# Side-chain swaps in a nanobody against UPF0311 protein A3D94_09180

The starting design was a 121-residue nanobody that sat against a helical stretch of the bacterial UPF0311 protein A3D94_09180, with its CDR3 reaching across to the neighbouring strands. All structures and outcomes described here were computed, and none was measured.

Target sequence: MTDPTLRSSHLFTLTLEVDPNMTDLGETPYGRRRIATVTGGSFEGEELRGSVLPSPGGDWLLLRRDGILQLDVRLTLRTDDGHLVYMSYRGMRHGPAWVIEQLNKGEKVDPSQYYFRSTPWFETSSDKYRFLNRIVCVATGRREPTGPVYEVFQIL

Starting nanobody: DVQLVESGGGLVQAGGSLRLSCAASGFTFNNYDAYWGRQAPGKGREWVSGILYDSSFTAYASSVKGRFTISRDNAKNTLYLQMNNLKPEDTALYYCARSKVINYGGVETYWGQGTQVTVSS

Here is the predicted structure of the unmutated complex.
């Protein structure tokens, strides 16, 4: 019984509401930079649940020259019992050209056909939720017609 | 000049098989992801199946999964679609396409003219 494995536990499902009007800086030496405003959302899991505060929150997107989309997201979460949690993540999305073509047209695509992954980090002063300060997480993402959805897992 | 030329279409009875070919020329075929699409009379274009430039991943529309097999031969610059257990609803103009993700998440796509497949009941 020897192959290493990675154990994880589902923390929550995150659904974001994003303003479709992005600030577009255009082509910079780093790639094409776009900034999207997160206007709200919700998260739901066994340990915690609540809402995404409408301000401040955003995604500092980078469209790379090789076609990869990089995410750099910062959010404030409010639990249903009133605790505040800062959440940030970096991630990337890429896939076969026919998938990217469909996503660019706003079509729904089976998430198994593309790579959309991120590494969430948390920060809170809450006594109840202070375990969030001591975990490392990974997430899978998918594009839904209403906005991005992430399944967040803590590494055990 | 870039060309994609489909062949192998025709009239076939339901339950039958056809193998489509797409001959690529005028570009480096193995630099591009490729796919088959189809357009039935009076309907919009429908993606059917795709394959990565190196064949390491294939995907199928749910309506054809288990019946169609996509493949490519990069040495011959040819894309294939093996269509088995054909149904009348598979009747369409079938076209091949090459695609590449380019700078800043854009996609460059070039289509062929298509080959007609007609499945009679």
């Amino acid at each position: 019984m020897t192959d290493p494995t990675l154990r994880s536990s589902h923390l929550f499902t995150l659904t974001l509401e994003v303003d479709p009007n992005m600030t577009d800086l255009g082509e910079t030496p780093y790639g094409r930079r776009r900034i999207a405003t997160v206007t709200g959302g919700s998260f739901e899991g066994e340990e915690l649940r609540g809402s995404v505060l409408p301000s401040p929150g955003g995604d500092w997107l980078l469209l790379r020259r090789d076609g990869i989309l990089q995410l750099d997201v910062r959010l404030t979460l409010r639990t249903d019992d009133g605790h505040l949690v800062y959440m940030s993540y970096r991630g990337m999305r890429h896939g076969p050209a026919w998938v990217i073509e469909q996503l660019n047209k706003g079509e729904k695509v089976d998430p198994s056909q593309y790579y959309f992954r991120s590494t969430p980090w948390f920060e809170t002063s809450s006594d109840k939720y202070r375990f969030l300060n001591r975990i490392v997480c990974v997430a899978t993402g998918r594009r839904e017609p209403t906005g991005p959805v992430y399944e967040v897992f803590q590494i055990l | 000049d870039v060309q994609l030329v489909e062949s192998g279409g025709g009239l076939v009875q339901a339950g039958g098989s056809l193998r489509l070919s797409c001959a690529a020329s005028g570009f480096t075929f193995n630099n591009y992801d490729a796919y088959w699409g189809r357009q039935a009379p009076g309907k919009g274009r429908e993606w059917v199946s795709g394959i990565l430039y190196d064949s390491s991943f294939t995907a199928y529309a749910s309506s054809v999964k288990g019946r169609f097999t996509i493949s490519r031969d990069n040495a011959k610059n040819t894309l294939y679609l093996q269509m088995n257990n054909l149904k009348p609803e598979d009747t369409a103009l079938y076209y091949c396409a090459r695609s590449k993700v380019i700078n800043y998440g854009g996609v460059e796509t070039y289509w062929g003219q298509g080959t007609q497949v007609t499945v009679s009941s």

Numbering runs sequentially along each chain, without an antibody scheme. The binder's CDR1, CDR2 and framework Trp47 gathered around target Pro96, Ala97 and Trp98, with CDR2 extending to Gln113. In CDR3, Val101 and Val107 lay against the target helix at Ala97 and Ile100, while Tyr104 met the strands near target Arg32 and Arg64. Each trial was built on the best design so far, the parent sequence, and compared with it.

## Trial 1: D33Y

Binder Asp33, in CDR1, hydrogen-bonded to the backbone of target Ala97 and touched Trp98. The D33Y variant was predicted to be a far weaker binder than the parent sequence, and it could not be placed reliably on the target. Aspartate suits the exposed backbone amides at the start of a helix, and a bulky ring probably could not take over that role.

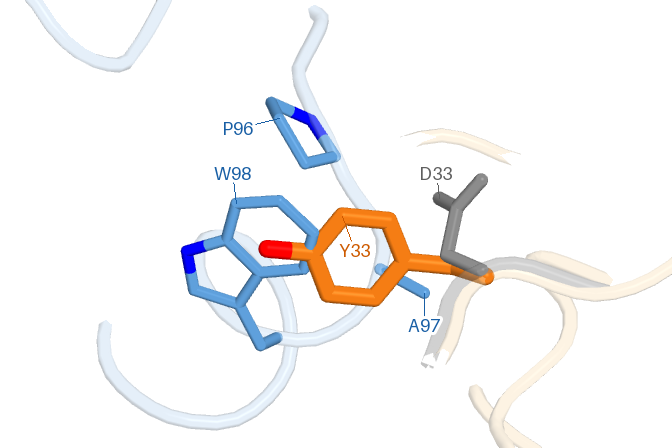
D33Y laid onto the parent's pose, with the old side chain gray, the new one orange, and target Pro96, Ala97 and Trp98 blue. These views use one predicted model apiece and draw its polar contacts as dashes; the text counts only contacts that most of the models share.

## Trial 2: L52I and N103K

Binder Leu52, in CDR2, rested on target Pro96 and Trp98, while Asn103, in CDR3, only grazed target Arg64 and Arg65. After L52I and N103K, the predicted affinity was much higher, and both swaps were carried forward. Ile52 kept the same partners, and Lys103 settled against Arg65. Isoleucine's branching may have fitted better, or lysine's long chain may have added useful contact despite the like charge, but the trial did not separate them.

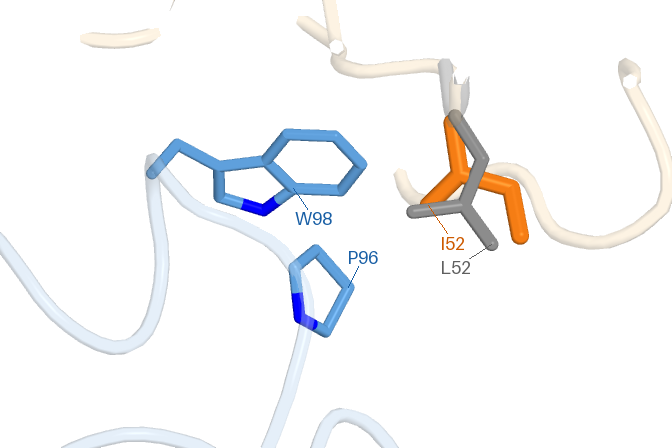
L52I beside target Pro96 and Trp98.

## Trial 3: A59T

Binder Ala59, in CDR2, touched target Gln113. In short, the prediction for A59T was much worse. Thr59 kept that contact and added a hydrogen bond to target Trp98, so the contacts alone did not explain the loss. Possibly a branched, polar group was awkward to bury there.

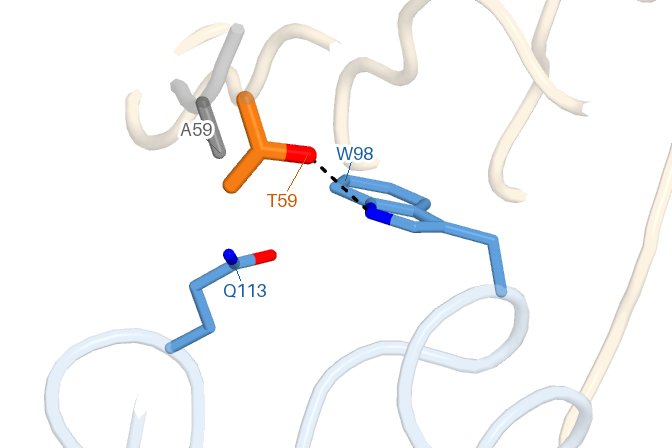
A59T with target Trp98 and Gln113.

## Trial 4: S99G

S99G removed a CDR3 side chain that brushed target Ala97 and Trp98. This binder was computed to bind more strongly than the parent sequence and took its place. Gly99 had only marginal contact with Ala97, but binder Asp33 now reached target Pro96. I suspect the extra room or backbone freedom let the neighbouring residues settle closer.

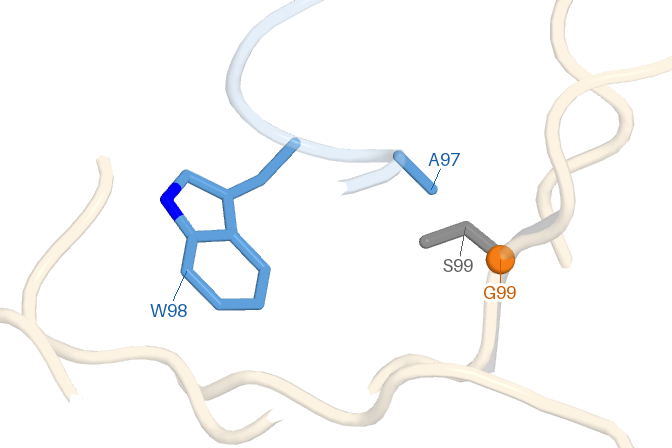
S99G near target Ala97 and Trp98.

## Trial 5: I52T and Y104D

Binder Ile52 lay on target Pro96 and Trp98. Binder Tyr104 spanned target Glu27, Gly31, Arg32, Leu63, Arg64 and Arg65, sharing a main-chain hydrogen bond with Arg64. The variant with I52T and Y104D was modelled as a far weaker binder than the parent sequence.

Thr52 held its partners, but Asp104 kept only Arg32. Binder Ala59 also left target Gln113, and binder Thr109 lost its hydrogen bond to target Glu101. Losing the ring was a plausible cause, though the more polar threonine could have contributed.

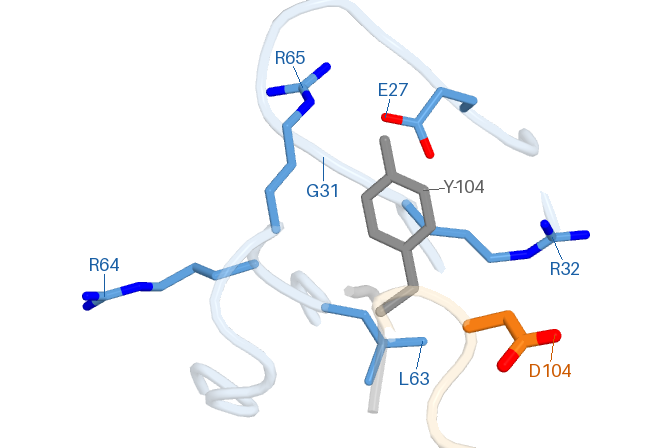
Y104D among target Glu27, Gly31, Arg32, Leu63, Arg64 and Arg65.

## Trial 6: V101E

Binder Val101 nestled against target Gly67, Ala97 and Ile100. After V101E, the expected affinity was far lower, and no dependable binding geometry emerged. This nonpolar patch probably offered a carboxylate nothing to replace the water it would shed.

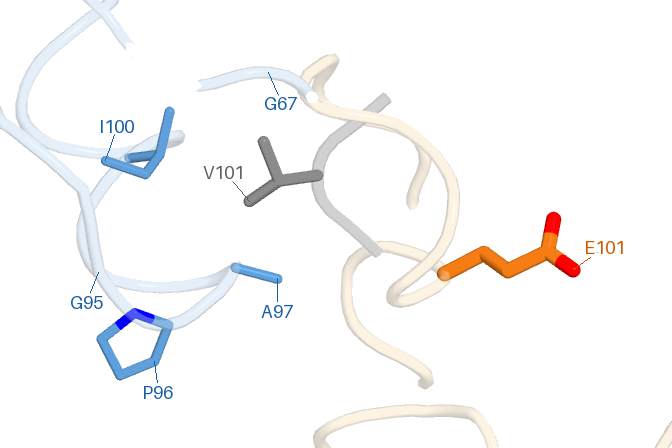
V101E laid onto the parent's pose, near target Gly67, Ala97 and Ile100.

## Trial 7: F57L

Binder Phe57, in CDR2, covered target Pro96, Trp98 and Gln113. If I had to sum up the prediction for F57L in a word, it would be worse. Leu57 reached only Trp98, which suggested that the breadth of the ring mattered as well as its hydrophobicity.

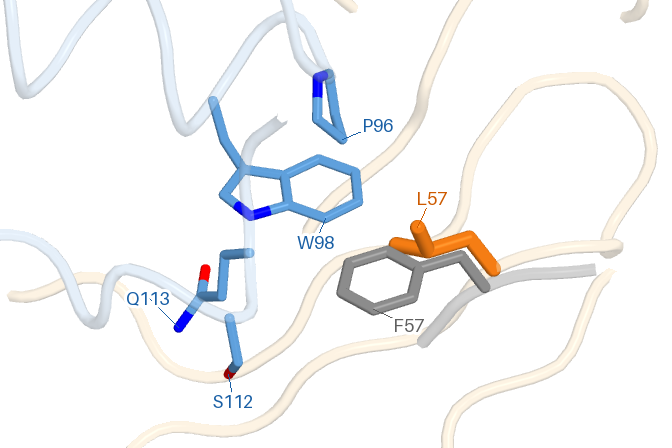
F57L with target Pro96, Trp98, Ser112 and Gln113.

## Trial 8: F57T and G99R

F57T replaced that same ring, and G99R put a long, charged side chain where glycine had skimmed target Ala97. This binder was predicted to bind far more weakly than the parent sequence, and its placement was uncertain. Lost aromatic contact, crowding by arginine, or both could have been responsible.

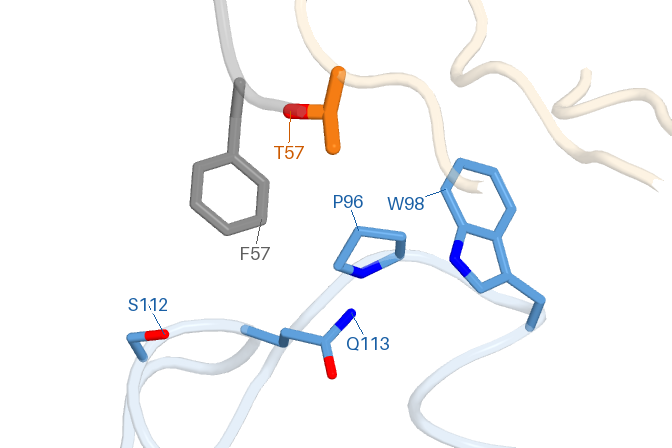
F57T with target Pro96, Trp98, Ser112 and Gln113.

## Trial 9: V101I and K103N

Binder Val101 contacted target Gly67, Ala97 and Ile100, and binder Lys103 leaned on target Arg65. The variant with V101I and K103N was computed to be a much weaker binder than the parent sequence. Ile101 kept the same neighbours, while Asn103 scarcely reached target Arg64 and Arg65. The extra carbon may have overfilled a snug site, or the lysine contact may have been missed; neither swap was tested alone.

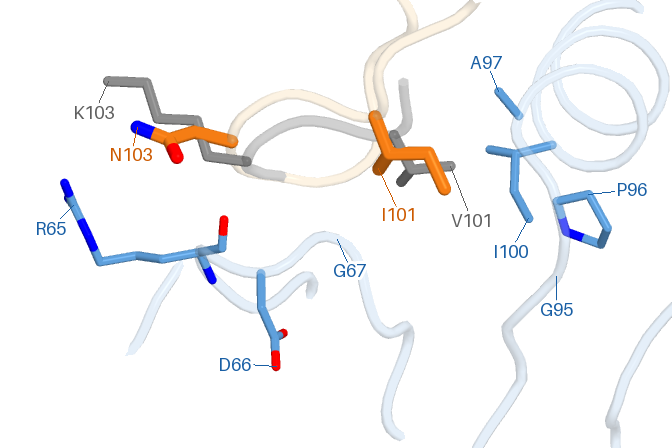
V101I and K103N with target Arg65, Gly67, Ala97 and Ile100.

## Trial 10: Y104D

This time the only change was at binder Tyr104, which bridged the target segments around Arg32 and Arg64. After Y104D, the modelled affinity was far lower.

Asp104 touched Arg32 and made a backbone hydrogen bond with target Arg34. Binder Lys103 gained a salt bridge to target Glu27 but sat close to the like charge of Arg65, while binder Asp33 and Ala59 lost target Pro96 and Gln113, respectively. The new polar contacts apparently could not replace the broad fit of tyrosine, and the loss did not require I52T.

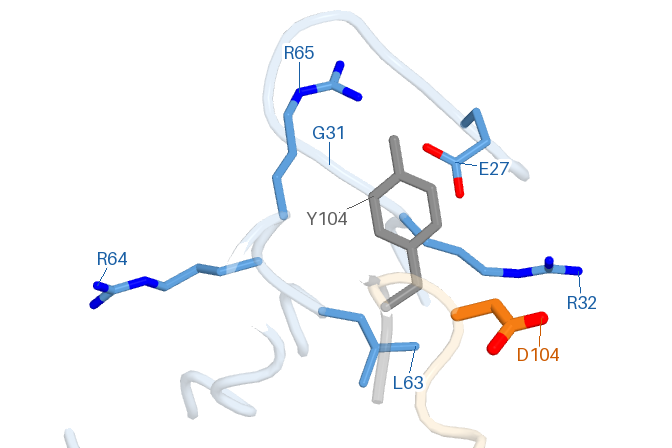
Y104D with target Glu27, Gly31, Arg32, Leu63, Arg64 and Arg65.

## Trial 11: D33Y

D33Y came up again, now in a parent sequence whose Asp33 touched target Pro96 as well as Ala97 and Trp98. Put briefly, the predicted result was far worse. Once more the nanobody had no convincing placement, consistent with a continuing need for a small hydrogen-bond acceptor at the Ala97 backbone.

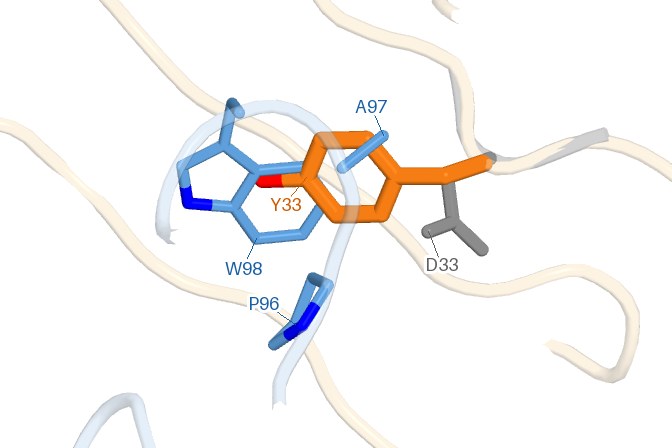
D33Y laid onto the parent's pose, beside target Pro96, Ala97 and Trp98.

## Trial 12: D33L and I52L

D33L removed the carboxylate facing target Ala97, and I52L restored leucine over target Pro96 and Trp98. This binder was expected to bind much more weakly than the parent sequence, and its position on the target was unresolved. Leucine cannot make aspartate's side-chain hydrogen bond, which would fit the D33Y results, but I52L may have shared the cost.

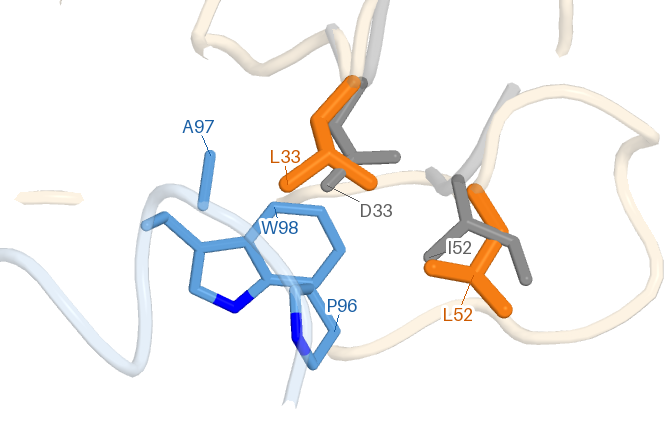
D33L and I52L laid onto the parent's pose, with target Pro96, Ala97 and Trp98.

## Trial 13: Y35W and V107F

Binder Tyr35, in CDR1, touched target Trp98 and hydrogen-bonded to target Glu101, while binder Val107 lay along target Ala97, Ile100 and Glu101. The variant with Y35W and V107F was predicted to be a far weaker binder than the parent sequence.

Trp35 met target Ala97, Trp98 and Glu101 without the hydrogen bond, Phe107 kept valine's partners, and binder Thr109 gained contact with Glu101. However, binder Asp33 lost target Pro96, and binder Phe57 and Ala59 lost target Gln113. The larger side chains may together have levered the nanobody out of its seat.

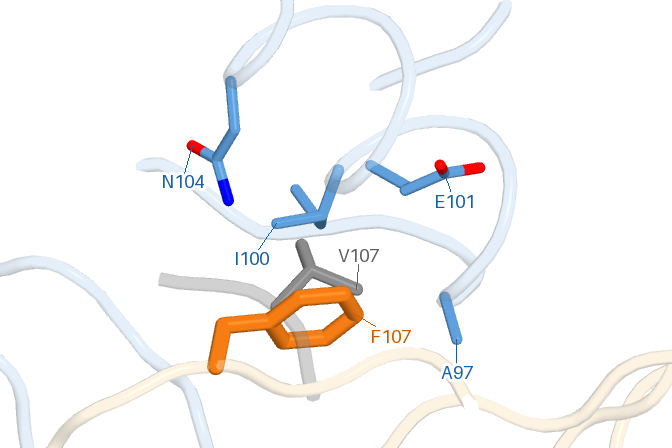
V107F, with the parent laid onto the variant's pose, beside target Ala97, Ile100, Glu101 and Asn104.

## Trial 14: I51V and Y104H

Binder Ile51, in CDR2, made only glancing contact with target Trp98, whereas binder Tyr104 lay across the target strands. After I51V and Y104H, the computed affinity was much lower. Val51 remained peripheral. His104 hydrogen-bonded to target Glu27 and Arg32 but gave up Gly31 and the stretch from Leu63 to Arg65, so the smaller ring may have been unable to bridge the site.

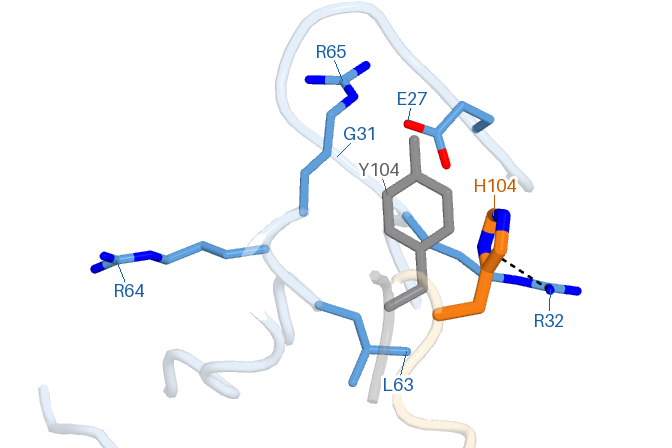
Y104H among target Glu27, Gly31, Arg32, Leu63, Arg64 and Arg65.

## Trial 15: I51V

I51V alone shortened the binder side chain at the fringe of target Trp98. In a word, the prediction was neutral, and the parent sequence was retained. Val51 grazed Trp98 much as isoleucine had, which pointed to Y104H as the likely source of the previous loss.

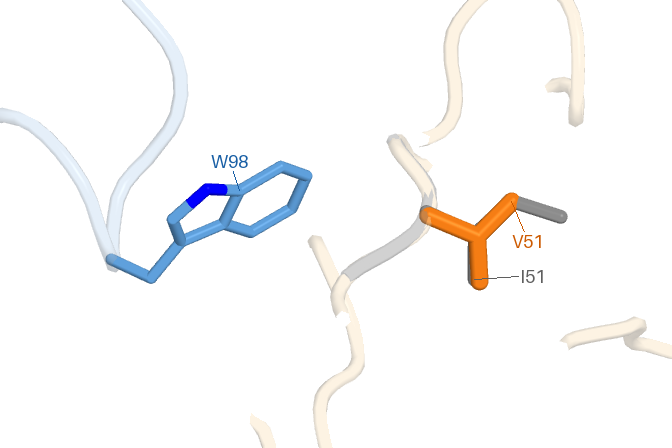
I51V near target Trp98.

## Trial 16: Y104W and G105A

Y104W enlarged the ring lying against target Arg32 and Arg64, and G105A added a methyl group where the binder backbone hydrogen-bonded to target Asn104. This binder was modelled as binding far more weakly than the parent sequence, with no trustworthy pose. The indole may have been too large, or alanine may have disfavoured a loop shape open to glycine.

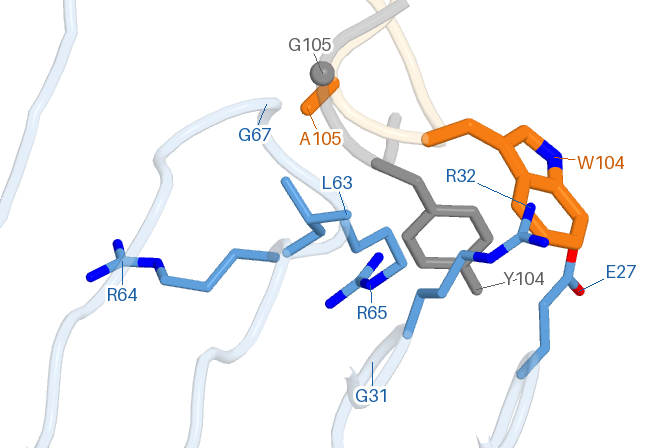
Y104W and G105A laid onto the parent's pose, near target Glu27, Arg32, Arg64, Arg65 and Gly67.

## Trial 17: Y104R

The target neighbours of binder Tyr104 included acidic Glu27 and basic Arg32, Arg64 and Arg65. The Y104R variant was predicted to be a much weaker binder than the parent sequence, and it could not be positioned with confidence. Charge repulsion may have contributed, but since aspartate also fared badly, the loss of tyrosine's shape seemed the common cause.

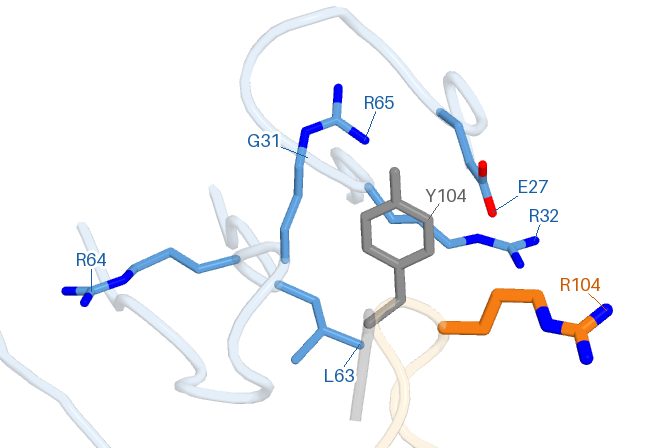
Y104R with target Glu27, Gly31, Arg32, Leu63, Arg64 and Arg65.

## The design with L52I, S99G and N103K

The best design overall came from trial 4 and carried L52I, S99G and N103K. It was predicted to bind far better than the starting nanobody, and its interface was modelled with confidence.

Final nanobody: DVQLVESGGGLVQAGGSLRLSCAASGFTFNNYDAYWGRQAPGKGREWVSGIIYDSSFTAYASSVKGRFTISRDNAKNTLYLQMNNLKPEDTALYYCARGKVIKYGGVETYWGQGTQVTVSS

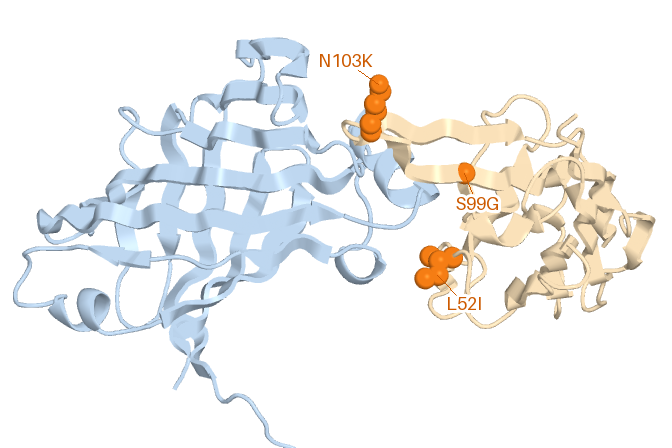
The final complex, with the target pale blue, the binder pale orange, and the side chains that differ from the start as orange spheres.

## What this target wants from a binder

Around target Pro96, Ala97 and Trp98, the predictions favoured aspartate at binder position 33 to hydrogen-bond with the backbone, an aromatic ring at 57, and very small residues at 59 and 99. They also favoured a compact, nonpolar valine at binder position 101 against target Gly67 and Ile100, and tyrosine at 104 to span the strands. Binder Ile52 and Lys103 were favoured as a pair, while the support for keeping Tyr35, Gly105 and Val107 came only from combined swaps.

The changes to avoid, by these predictions, were a negative charge at binder position 101, either charge at 104, and added bulk against the target helix. New hydrogen bonds or a salt bridge did not rescue the variants that gained them, so a close fit to both helix and strands appeared to matter more.